# Reading a nanobody's interface with a DUF4288 protein

The starting design was a 126-residue nanobody (VHH), modelled with all three of its CDR loops against a DUF4288 domain-containing protein from Rhizobiaceae. All structures and binding outcomes here came from computation, and none was measured.

Target sequence, possibly one domain of the protein: MQTAPTLTLYTYTTAANLGEARWNDRDRADQFFEDVESAKRDLLEVRDEIAEDDETGPTAICLERIETIPMTEAAILALLNDGVGAIVHRYEIIETIDVT

Starting nanobody: QVQLQESGGGLVQAGGSLRLSCAASERKISHYTVGWFRQGPGKEREFAAAITANGASTYYADSVKGRFTISRDNDKNTVYLQMNSLKPDDTAVYYCAAVLKVLRKDIREPSDFQYWGQGTQVTVSS

A model of the two together, with the target as the first chain:
Amino acid sequence: MQTAPTLTLYTYTTAANLGEARWNDRDRADQFFEDVESAKRDLLEVRDEIAEDDETGPTAICLERIETIPMTEAAILALLNDGVGAIVHRYEIIETIDVT
Amino acid sequence: QVQLQESGGGLVQAGGSLRLSCAASERKISHYTVGWFRQGPGKEREFAAAITANGASTYYADSVKGRFTISRDNDKNTVYLQMNSLKPDDTAVYYCAAVLKVLRKDIREPSDFQYWGQGTQVTVSS
């Protein structure tokens, strides 16, 4: 394996959407961010919309960090054919933000 | 809440084209998956097209594939439905609908969308 770069990416989701199925869905169009500040800013806007608009909605949103495998040609093919889960090396929830 | 306003409907001859607009206000449309649904005379509301919040995926009912194109312009806070090669069977009230991207379930199911516009009439004459 050559020295292709790994990437650190950020996203967020609700607790109800955590789990294995999320990363196997090639058609899932989650938004990924290059830095934690941009991800959190978008998250907080959505959190506020949920809190204002949806009394029965999710109570927490999880800010997530993803470190990829080295982004070789093989990794890009895996991403295209199998989805984001195929390129994830490390995953962690770095913050859980209450909606209320 | 996001407020949705459709426009661009009207009367058009078969084979013609129309572009519908769904303008959003009060919220950023970029937070939402948006769908277009239509209800013809005496029929149930049915899925026509949808576009994900990030714009990466578009979905179409089989009856409109190749003729309709959904797109979004986040700078104008608007989603469009370009309808080409229109047929009399496309006559319907067209509704835009939105659901927050983090809450998305089934983009073809009307009950899974949170917010709806008032509809715009499209009539295709023979």
């Amino acid at each position: 394996m050559q020295t292709a770069p790994t990437l650190t990416l950020y996203t967020y989701t609700t607790a109800a959407n955590l789990g294995e199925a999320r990363w196997n869905d090639r058609d899932r169009a989650d938004q990924f961010f290059e830095d934690v500040e941009s991800a959190k800013r978008d998250l907080l806007e959505v959190r506020d919309e949920i809190a204002e608009d949806d009394e029965t909605g999710p109570t927490a949103i999880c800010l997530e960090r993803i470190e990829t495998i080295p982004m070789t040609e093989a990794a890009i093919l895996a991403l295209l054919n199998d989805g984001v889960g195929a390129i994830v090396h490390r995953y962690e929830i770095i913050e859980t933000i209450d909606v209320t | 809440q996001v407020q949705l306003q459709e426009s661009g409907g009207g009367l058009v001859q078969a084979g013609g084209s129309l572009r519908l607009s769904c303008a959003a206000s009060e919220r950023k449309i970029s937070h939402y998956t948006v769908g277009w649904f239509r209800q013809g005379p005496g029929k149930e509301r049915e899925f026509a097209a949808a576009i994900t919040a990030n714009g990466a995926s578009t979905y179409y009912a089989d009856s409109v594939k190749g003729r309709f194109t959904i797109s979004r312009d986040n700078d104008k806070n608007t989603v469009y439905l370009q309808m080409n090669s229109l047929k009399p069977d496309d006559t319907a009230v067209y509704y835009c609908a939105a659901v927050l991207k983090v809450l998305r379930k089934d983009i073809r199911e009307p009950s899974d969308f949170q917010y709806w516009g008032q509809g715009t009439q499209v009539t295709v004459s023979s």

Residues are numbered sequentially along each chain, without an antibody numbering scheme.

CDR1 lay along an acidic target helix. The binder's R27 formed salt bridges with target E52 and D53, its K28 paired with E45, and its H31 and Y32 hydrogen-bonded to E49. In CDR2, T52 and N54 rested against A29 in a target loop. In CDR3, L100, V102 and L103 met the target's I50, Y12, T14 and P58, while K101 made polar contacts with target Y12, Q31 and D42. The binder's Y115 hydrogen-bonded to target D53.

Each mutant was built on the running best and compared with it.

## The target loop and the acidic helix

The first mutant changed R to Q at position 104, in CDR3, and gave a predicted gain. The arginine had only grazed target D27 and A29, whereas the glutamine hydrogen-bonded to the backbone of D27. A neutral amide may also sit more comfortably near the target's positive R28. This mutant became the running best.

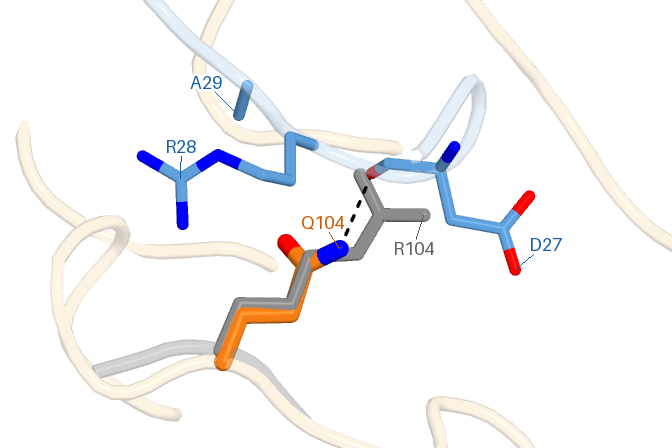
R to Q at position 104 beside target D27, R28 and A29, with the old side chain gray, the new one orange and target residues blue. In every panel, a dashed line is a polar contact in that particular model; only those that persist from model to model count as bonds in the text.

Changing Y to K at position 32, in CDR1, brought a predicted loss. The lysine replaced a hydrogen bond to target E49 with a salt bridge, but neighbouring K28 and H31 lost their bonds to target E45 and D42. The new charge pair apparently did not repay the disturbance along the helix.

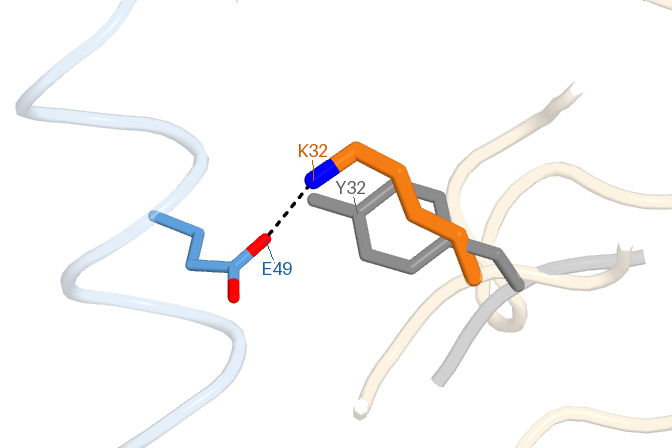
Y to K at position 32, with target E49.

Y to R at position 59 and V to F at position 102 together left predicted binding about level. In CDR2, R59 traded the tyrosine's hydrogen bond and packing at target D27 for a salt bridge. F102 reached further, to target T13 and V46, but the backbone bond to N17 disappeared, as did binder K101's bonds to Q31 and D42. These changes may have cancelled, and neither mutation was kept.

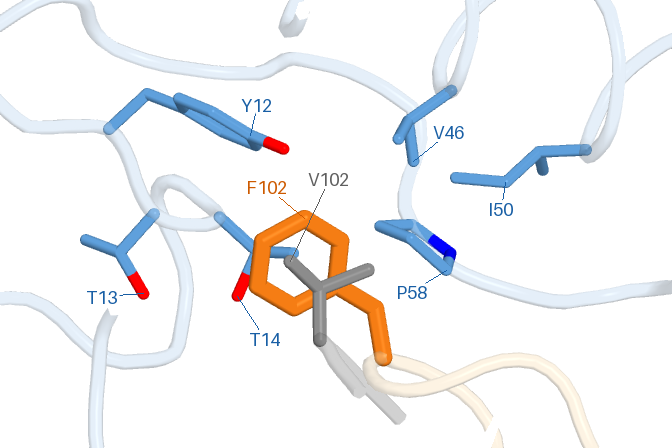
V to F at position 102 among target Y12, T13, T14, V46, I50 and P58.

A large predicted loss followed R to Y at position 27, Y to N at position 32 and R to K at position 108. Y27 still leaned on target E49 but could not form the salt bridge to E52, and the short N32 scarcely reached E49. Position 108 had hardly been in contact. A weaker hold on the helix is the likeliest explanation.

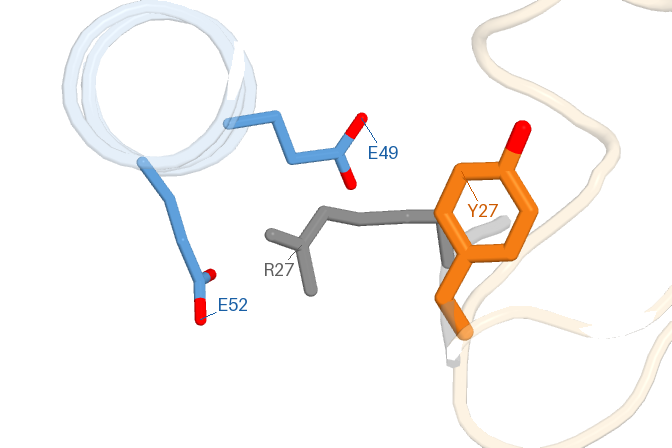
R to Y at position 27, with target E49 and E52.

## CDR3 and the surface around target Y12

Combining K to D at position 101, V to A at position 102 and Q to R at position 104 produced a large predicted loss. D101 gave up target Y12, Q31 and D42 to pair with R28. A102 was too small to preserve the valine's packing against Y12 and T14. R104 kept the bond to the target's D27 backbone but put a positive charge near R28. Any of these could have contributed.

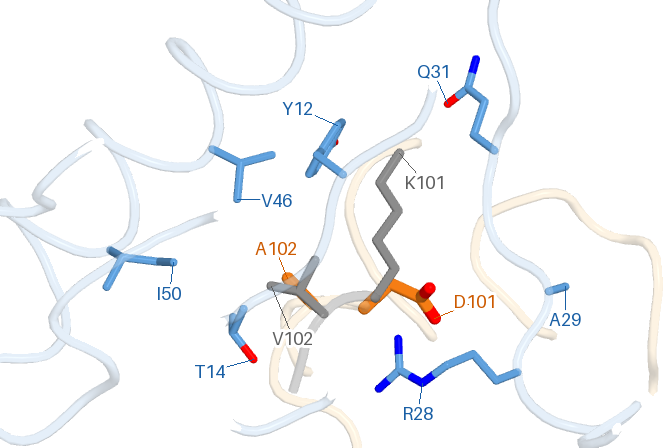
K to D at position 101 and V to A at position 102, near target Y12, T14, R28, Q31 and V46.

The next mutant carried I to L at position 29, K to R at position 101 and Q to Y at position 104, and the predicted loss was large. Position 29 had no stable target contact either way. R101 still met target Y12 and Q31 but lacked the salt bridge to D42, so keeping the charge did not keep the interaction. Y104 lost the hydrogen bond to the target's D27 backbone.

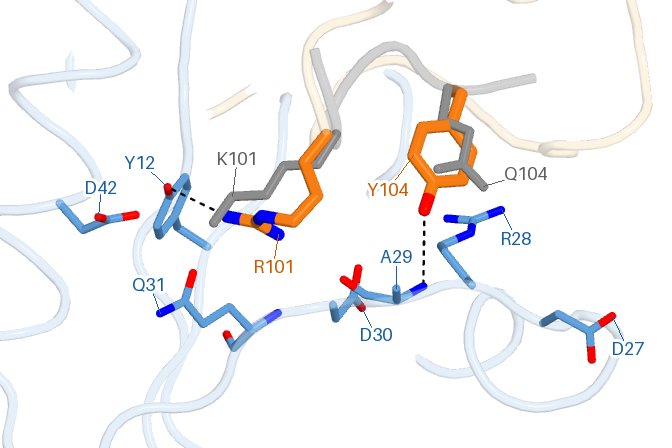
K to R at position 101 and Q to Y at position 104, near target Y12, D27, R28, Q31 and D42.

With R to K at position 27 and K to Q at position 101, the result was a predicted loss. K27 made salt bridges to target E49, E52 and D53, although binder K28 and H31 each lost a bond to the helix. Q101 left target Y12 and D42 for the backbone of A29. Extra charge pairs at one spot did not appear to offset these departures.

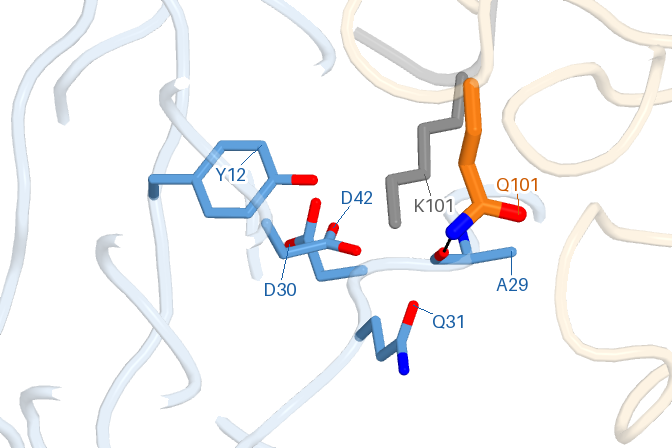
K to Q at position 101, with target Y12, A29, D30, Q31 and D42.

V to Y at position 102, paired with Y to K at position 115, registered a predicted loss. Y102 covered target Y12, T13, T14 and V46, as phenylalanine had, and likewise lost the backbone bond to N17. K115 made no lasting contact, although its charge might seem suited to target D53, the tyrosine's partner. Opposite charges help only if the geometry lets them meet.

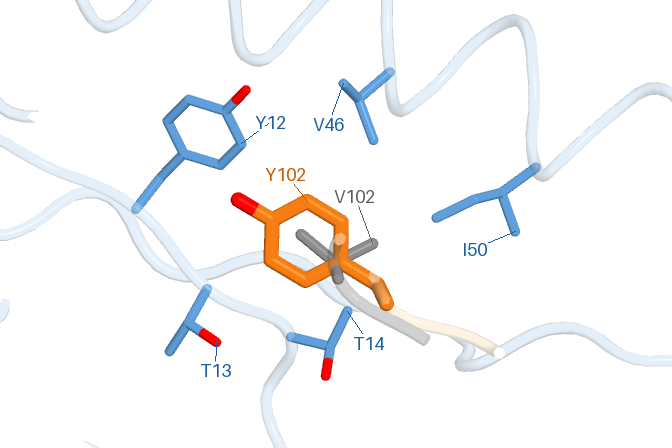
V to Y at position 102 among target Y12, T13, T14, V46 and I50.

H to N at position 31, Y to G at position 59 and Y to F at position 115 made little predicted difference. N31 retained only the bond to target E49, while G59 and F115 lost their holds on D27 and D53. The binder's T52 and S57 picked up contacts with target D27, which may have compensated. The running best stayed as it was.

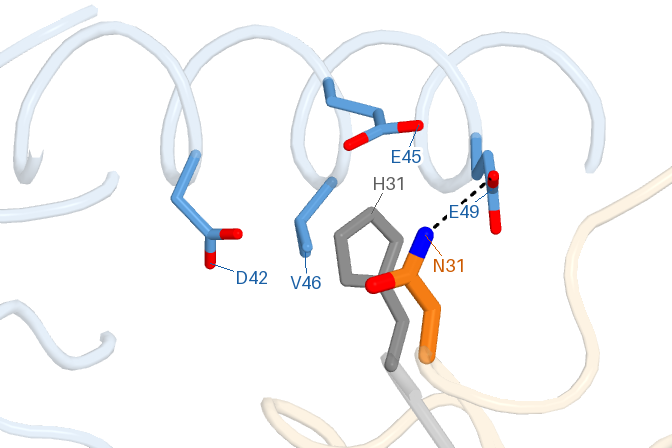
H to N at position 31, with target D42, E45, V46 and E49.

A to G at position 53 and K to F at position 101 yielded a predicted gain. The alanine had only brushed target A29, and the glycine made no stable contact, but neighbouring N54 gained a bond to the A29 backbone. F101 lay against target Y12 without the lysine's polar bonds. An aromatic ring may suit this site because it can be buried without the cost of stripping water from a charge, though the glycine's share is unknown. Both mutations entered the running best.

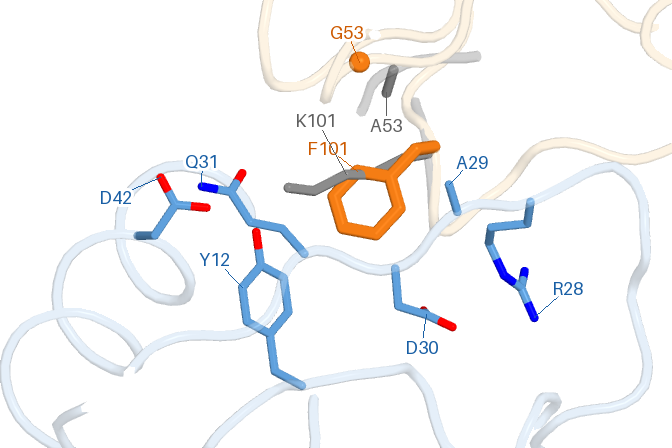
K to F at position 101 and A to G at position 53, near target Y12, R28, A29, Q31 and D42.

The combination of Y to F at position 59, L to Y at position 103 and Y to D at position 115 led to a predicted loss. Lacking a hydroxyl, F59 lost the hydrogen bonds to the target's R26 and D27 backbone. Y103 touched target P58 just as leucine had, and D115 stayed clear of the acidic D53. Binder V102 also slipped off target Y12, so the cost may have been spread across the interface.

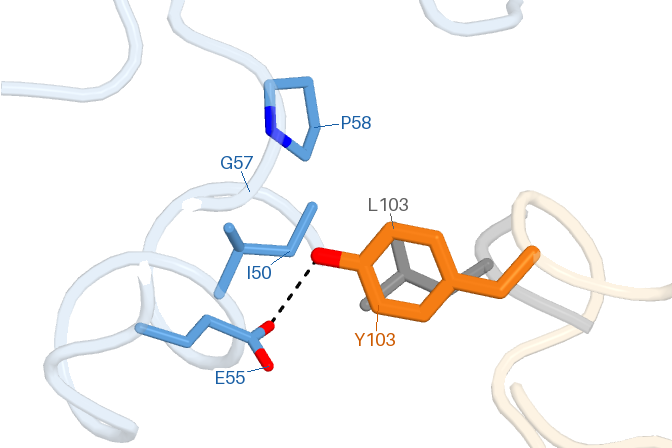
L to Y at position 103, with target I50, E55, G57 and P58.

## CDR2 and the loop around target R28

On its own, A to Y at position 56 left the prediction essentially unchanged. The alanine had been at the fringe of target A29, and the larger ring found no lasting partner. It was not kept.

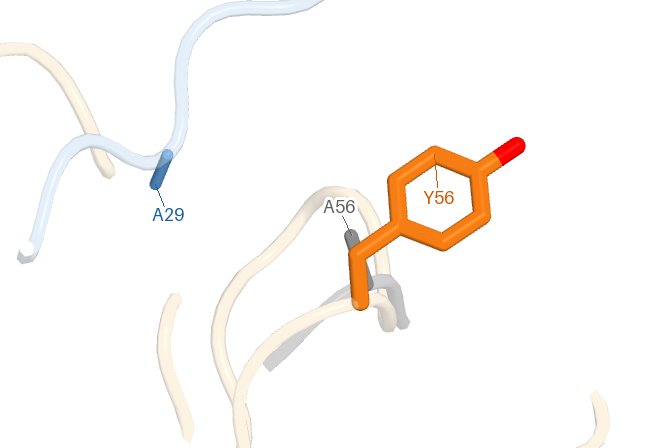
A to Y at position 56, with target A29.

I to V at position 29, T to D at position 33 and A to G at position 56 delivered a predicted gain. D33 formed a salt bridge with target R28, where threonine had made no stable contact. V29 stayed off the target, and G56 still only skimmed A29. The pose shifted, taking binder T52 onto target R28 and binder N54 onto D30 and Q31. The salt bridge is an appealing explanation, but it was not tested separately. All three mutations joined the running best.

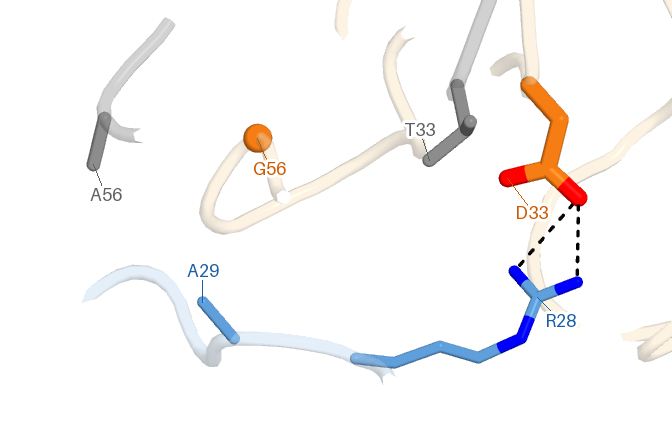
T to D at position 33 and A to G at position 56, with target R28 and A29.

## The helix near target E49 and D53

Y to K at position 32, D to N at position 112 and Y to F at position 115 resulted in a large predicted loss. The mutant could not be placed reliably on the target, so its contacts are unknown. Beforehand, Y32 had lightly touched target E49 and D53, Y115 had hydrogen-bonded to D53, and D112 had made no stable contact.

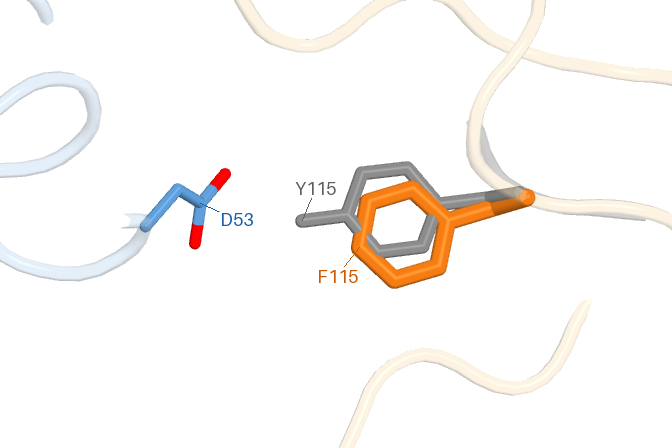
Y to F at position 115 beside target D53, with the mutant laid onto the earlier design's pose.

For Y to K at position 32, E to N at position 109 and Y to F at position 115, the predicted loss was also large. Again no trustworthy binding arrangement emerged. Binder E109 had not engaged the target, which directs suspicion toward the shared tyrosine mutations.

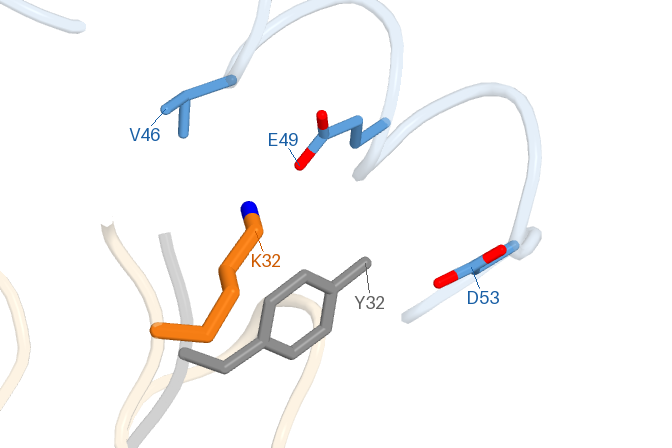
Y to K at position 32 near target V46, E49 and D53, with the mutant laid onto the earlier design's pose.

A mutant with R to D at position 27, Y to R at position 32 and S to V at position 57 showed a large predicted loss. Its placement was uncertain. Aspartate would probably be repelled by target E52 and D53, the arginine's former partners. Valine also lacks the hydroxyl that let S57 bond to the target's D27 and A29 backbone.

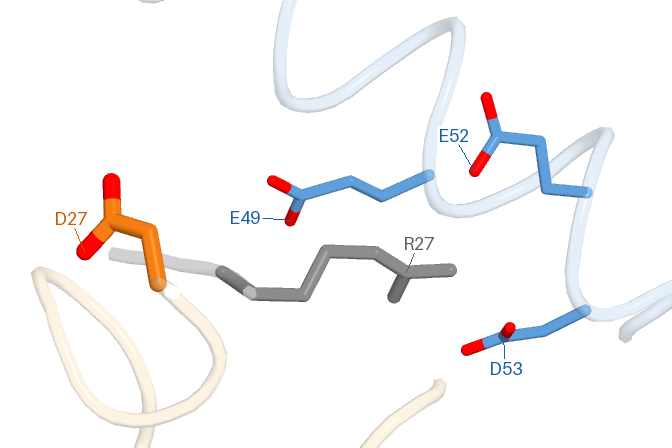
R to D at position 27 near target E49, E52 and D53, with the mutant laid onto the earlier design's pose.

Y to F at position 32, G to F at position 55 and G to S at position 56 incurred a large predicted loss. The model settled on no dependable pose. G55 had made a backbone-to-backbone bond with target A29, and replacing the adjacent glycines could have crowded or reshaped that turn. The lost hydroxyl at position 32 may also have mattered.

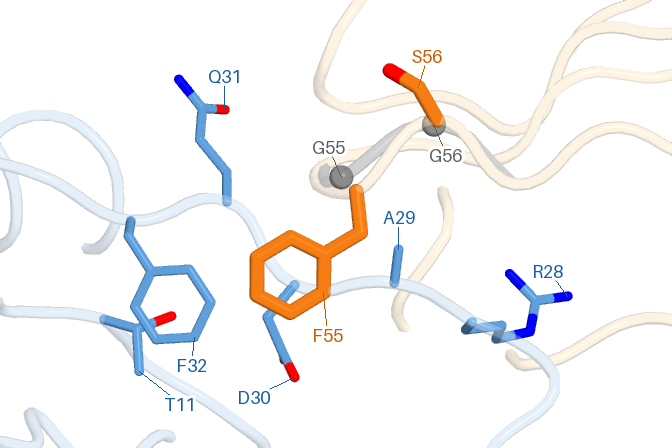
G to F at position 55 and G to S at position 56 near target R28, A29, D30 and Q31, with the mutant laid onto the earlier design's pose.

Y to K at position 32 and Y to F at position 115, with nothing else changed, gave a large predicted loss. The binding arrangement was again unresolved, so this pair sufficed without mutations at 109 or 112. Earlier, K32 alone had been unfavorable, while F115 had been tolerated in a combination. That points tentatively to position 32, although its light contacts do not explain so large an effect.

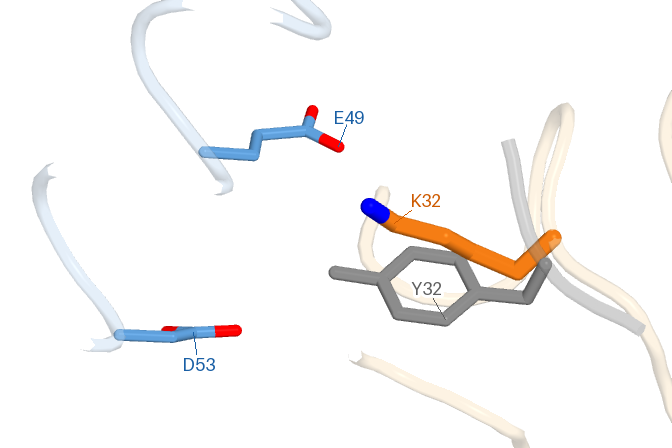
Y to K at position 32 near target E49 and D53, with the mutant laid onto the earlier design's pose.

## CDR3 beside target I50 and P58

S to P at position 57, L to G at position 100 and L to P at position 103 came out as a predicted loss. P57 could not keep the serine's bonds to the target backbone, and G100 had no side chain to cover target E49 and I50. P103 touched target P58 in place of E55. The pose shifted and binder D33 lost its salt bridge to R28, so several anchors went together.

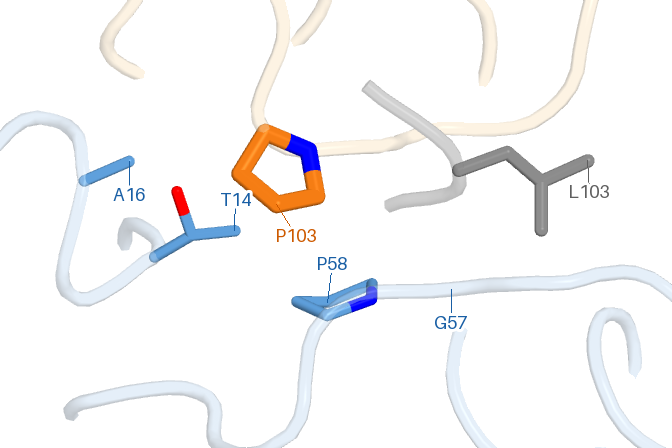
L to P at position 103 near target T14, A16, G57 and P58, with the old binder laid onto the new pose.

## The whole interface

The best design overall carried I to V at position 29, T to D at 33, A to G at 53 and 56, K to F at 101 and Q in place of R at 104. It showed a large predicted gain over the start, with a confidently modelled interface.

Final sequence: QVQLQESGGGLVQAGGSLRLSCAASERKVSHYDVGWFRQGPGKEREFAAAITGNGGSTYYADSVKGRFTISRDNDKNTVYLQMNSLKPDDTAVYYCAAVLFVLQKDIREPSDFQYWGQGTQVTVSS

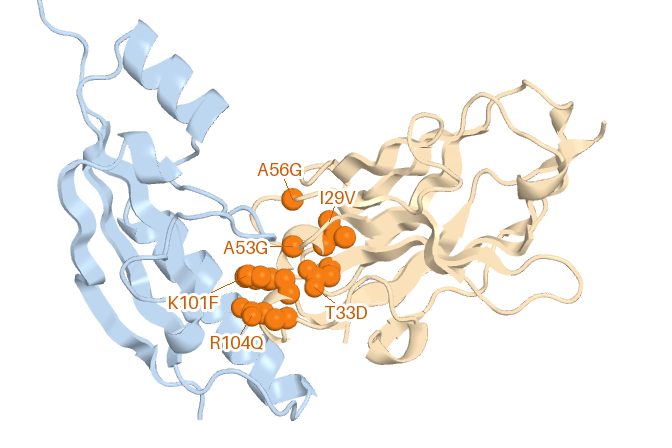
The whole final complex, with the target pale blue, the binder pale orange and side chains that differ from the start as orange spheres.

Along the target's acidic helix, the predictions favor positive binder residues at 27 and 28, facing E52, D53 and E45. They also favor keeping tyrosine at 32, since every mutant that replaced it fared worse. H31 and Y115 supplied hydrogen bonds there, though both could be replaced together in an earlier design.

On the surface formed by target Y12, T14, V46 and I50, the predictions favor nonpolar side chains: L100, F101 and V102. Larger rings at 102 brought no evident benefit.

Around the target's D27 to Q31 loop, they favor an acid at binder position 33 for R28, glycines at 53, 55 and 56, and backbone hydrogen-bond partners at 54, 57 and 59. Neutral Q104, which ended up bonded to target N17, was the only improvement isolated as a single mutation.

The predictions discourage adding positive charge just because the target is acidic, removing the positive charge at 27, shrinking the nonpolar CDR3 contacts and putting bulk at 55. Most of these preferences rest on combined mutations and remain inferences.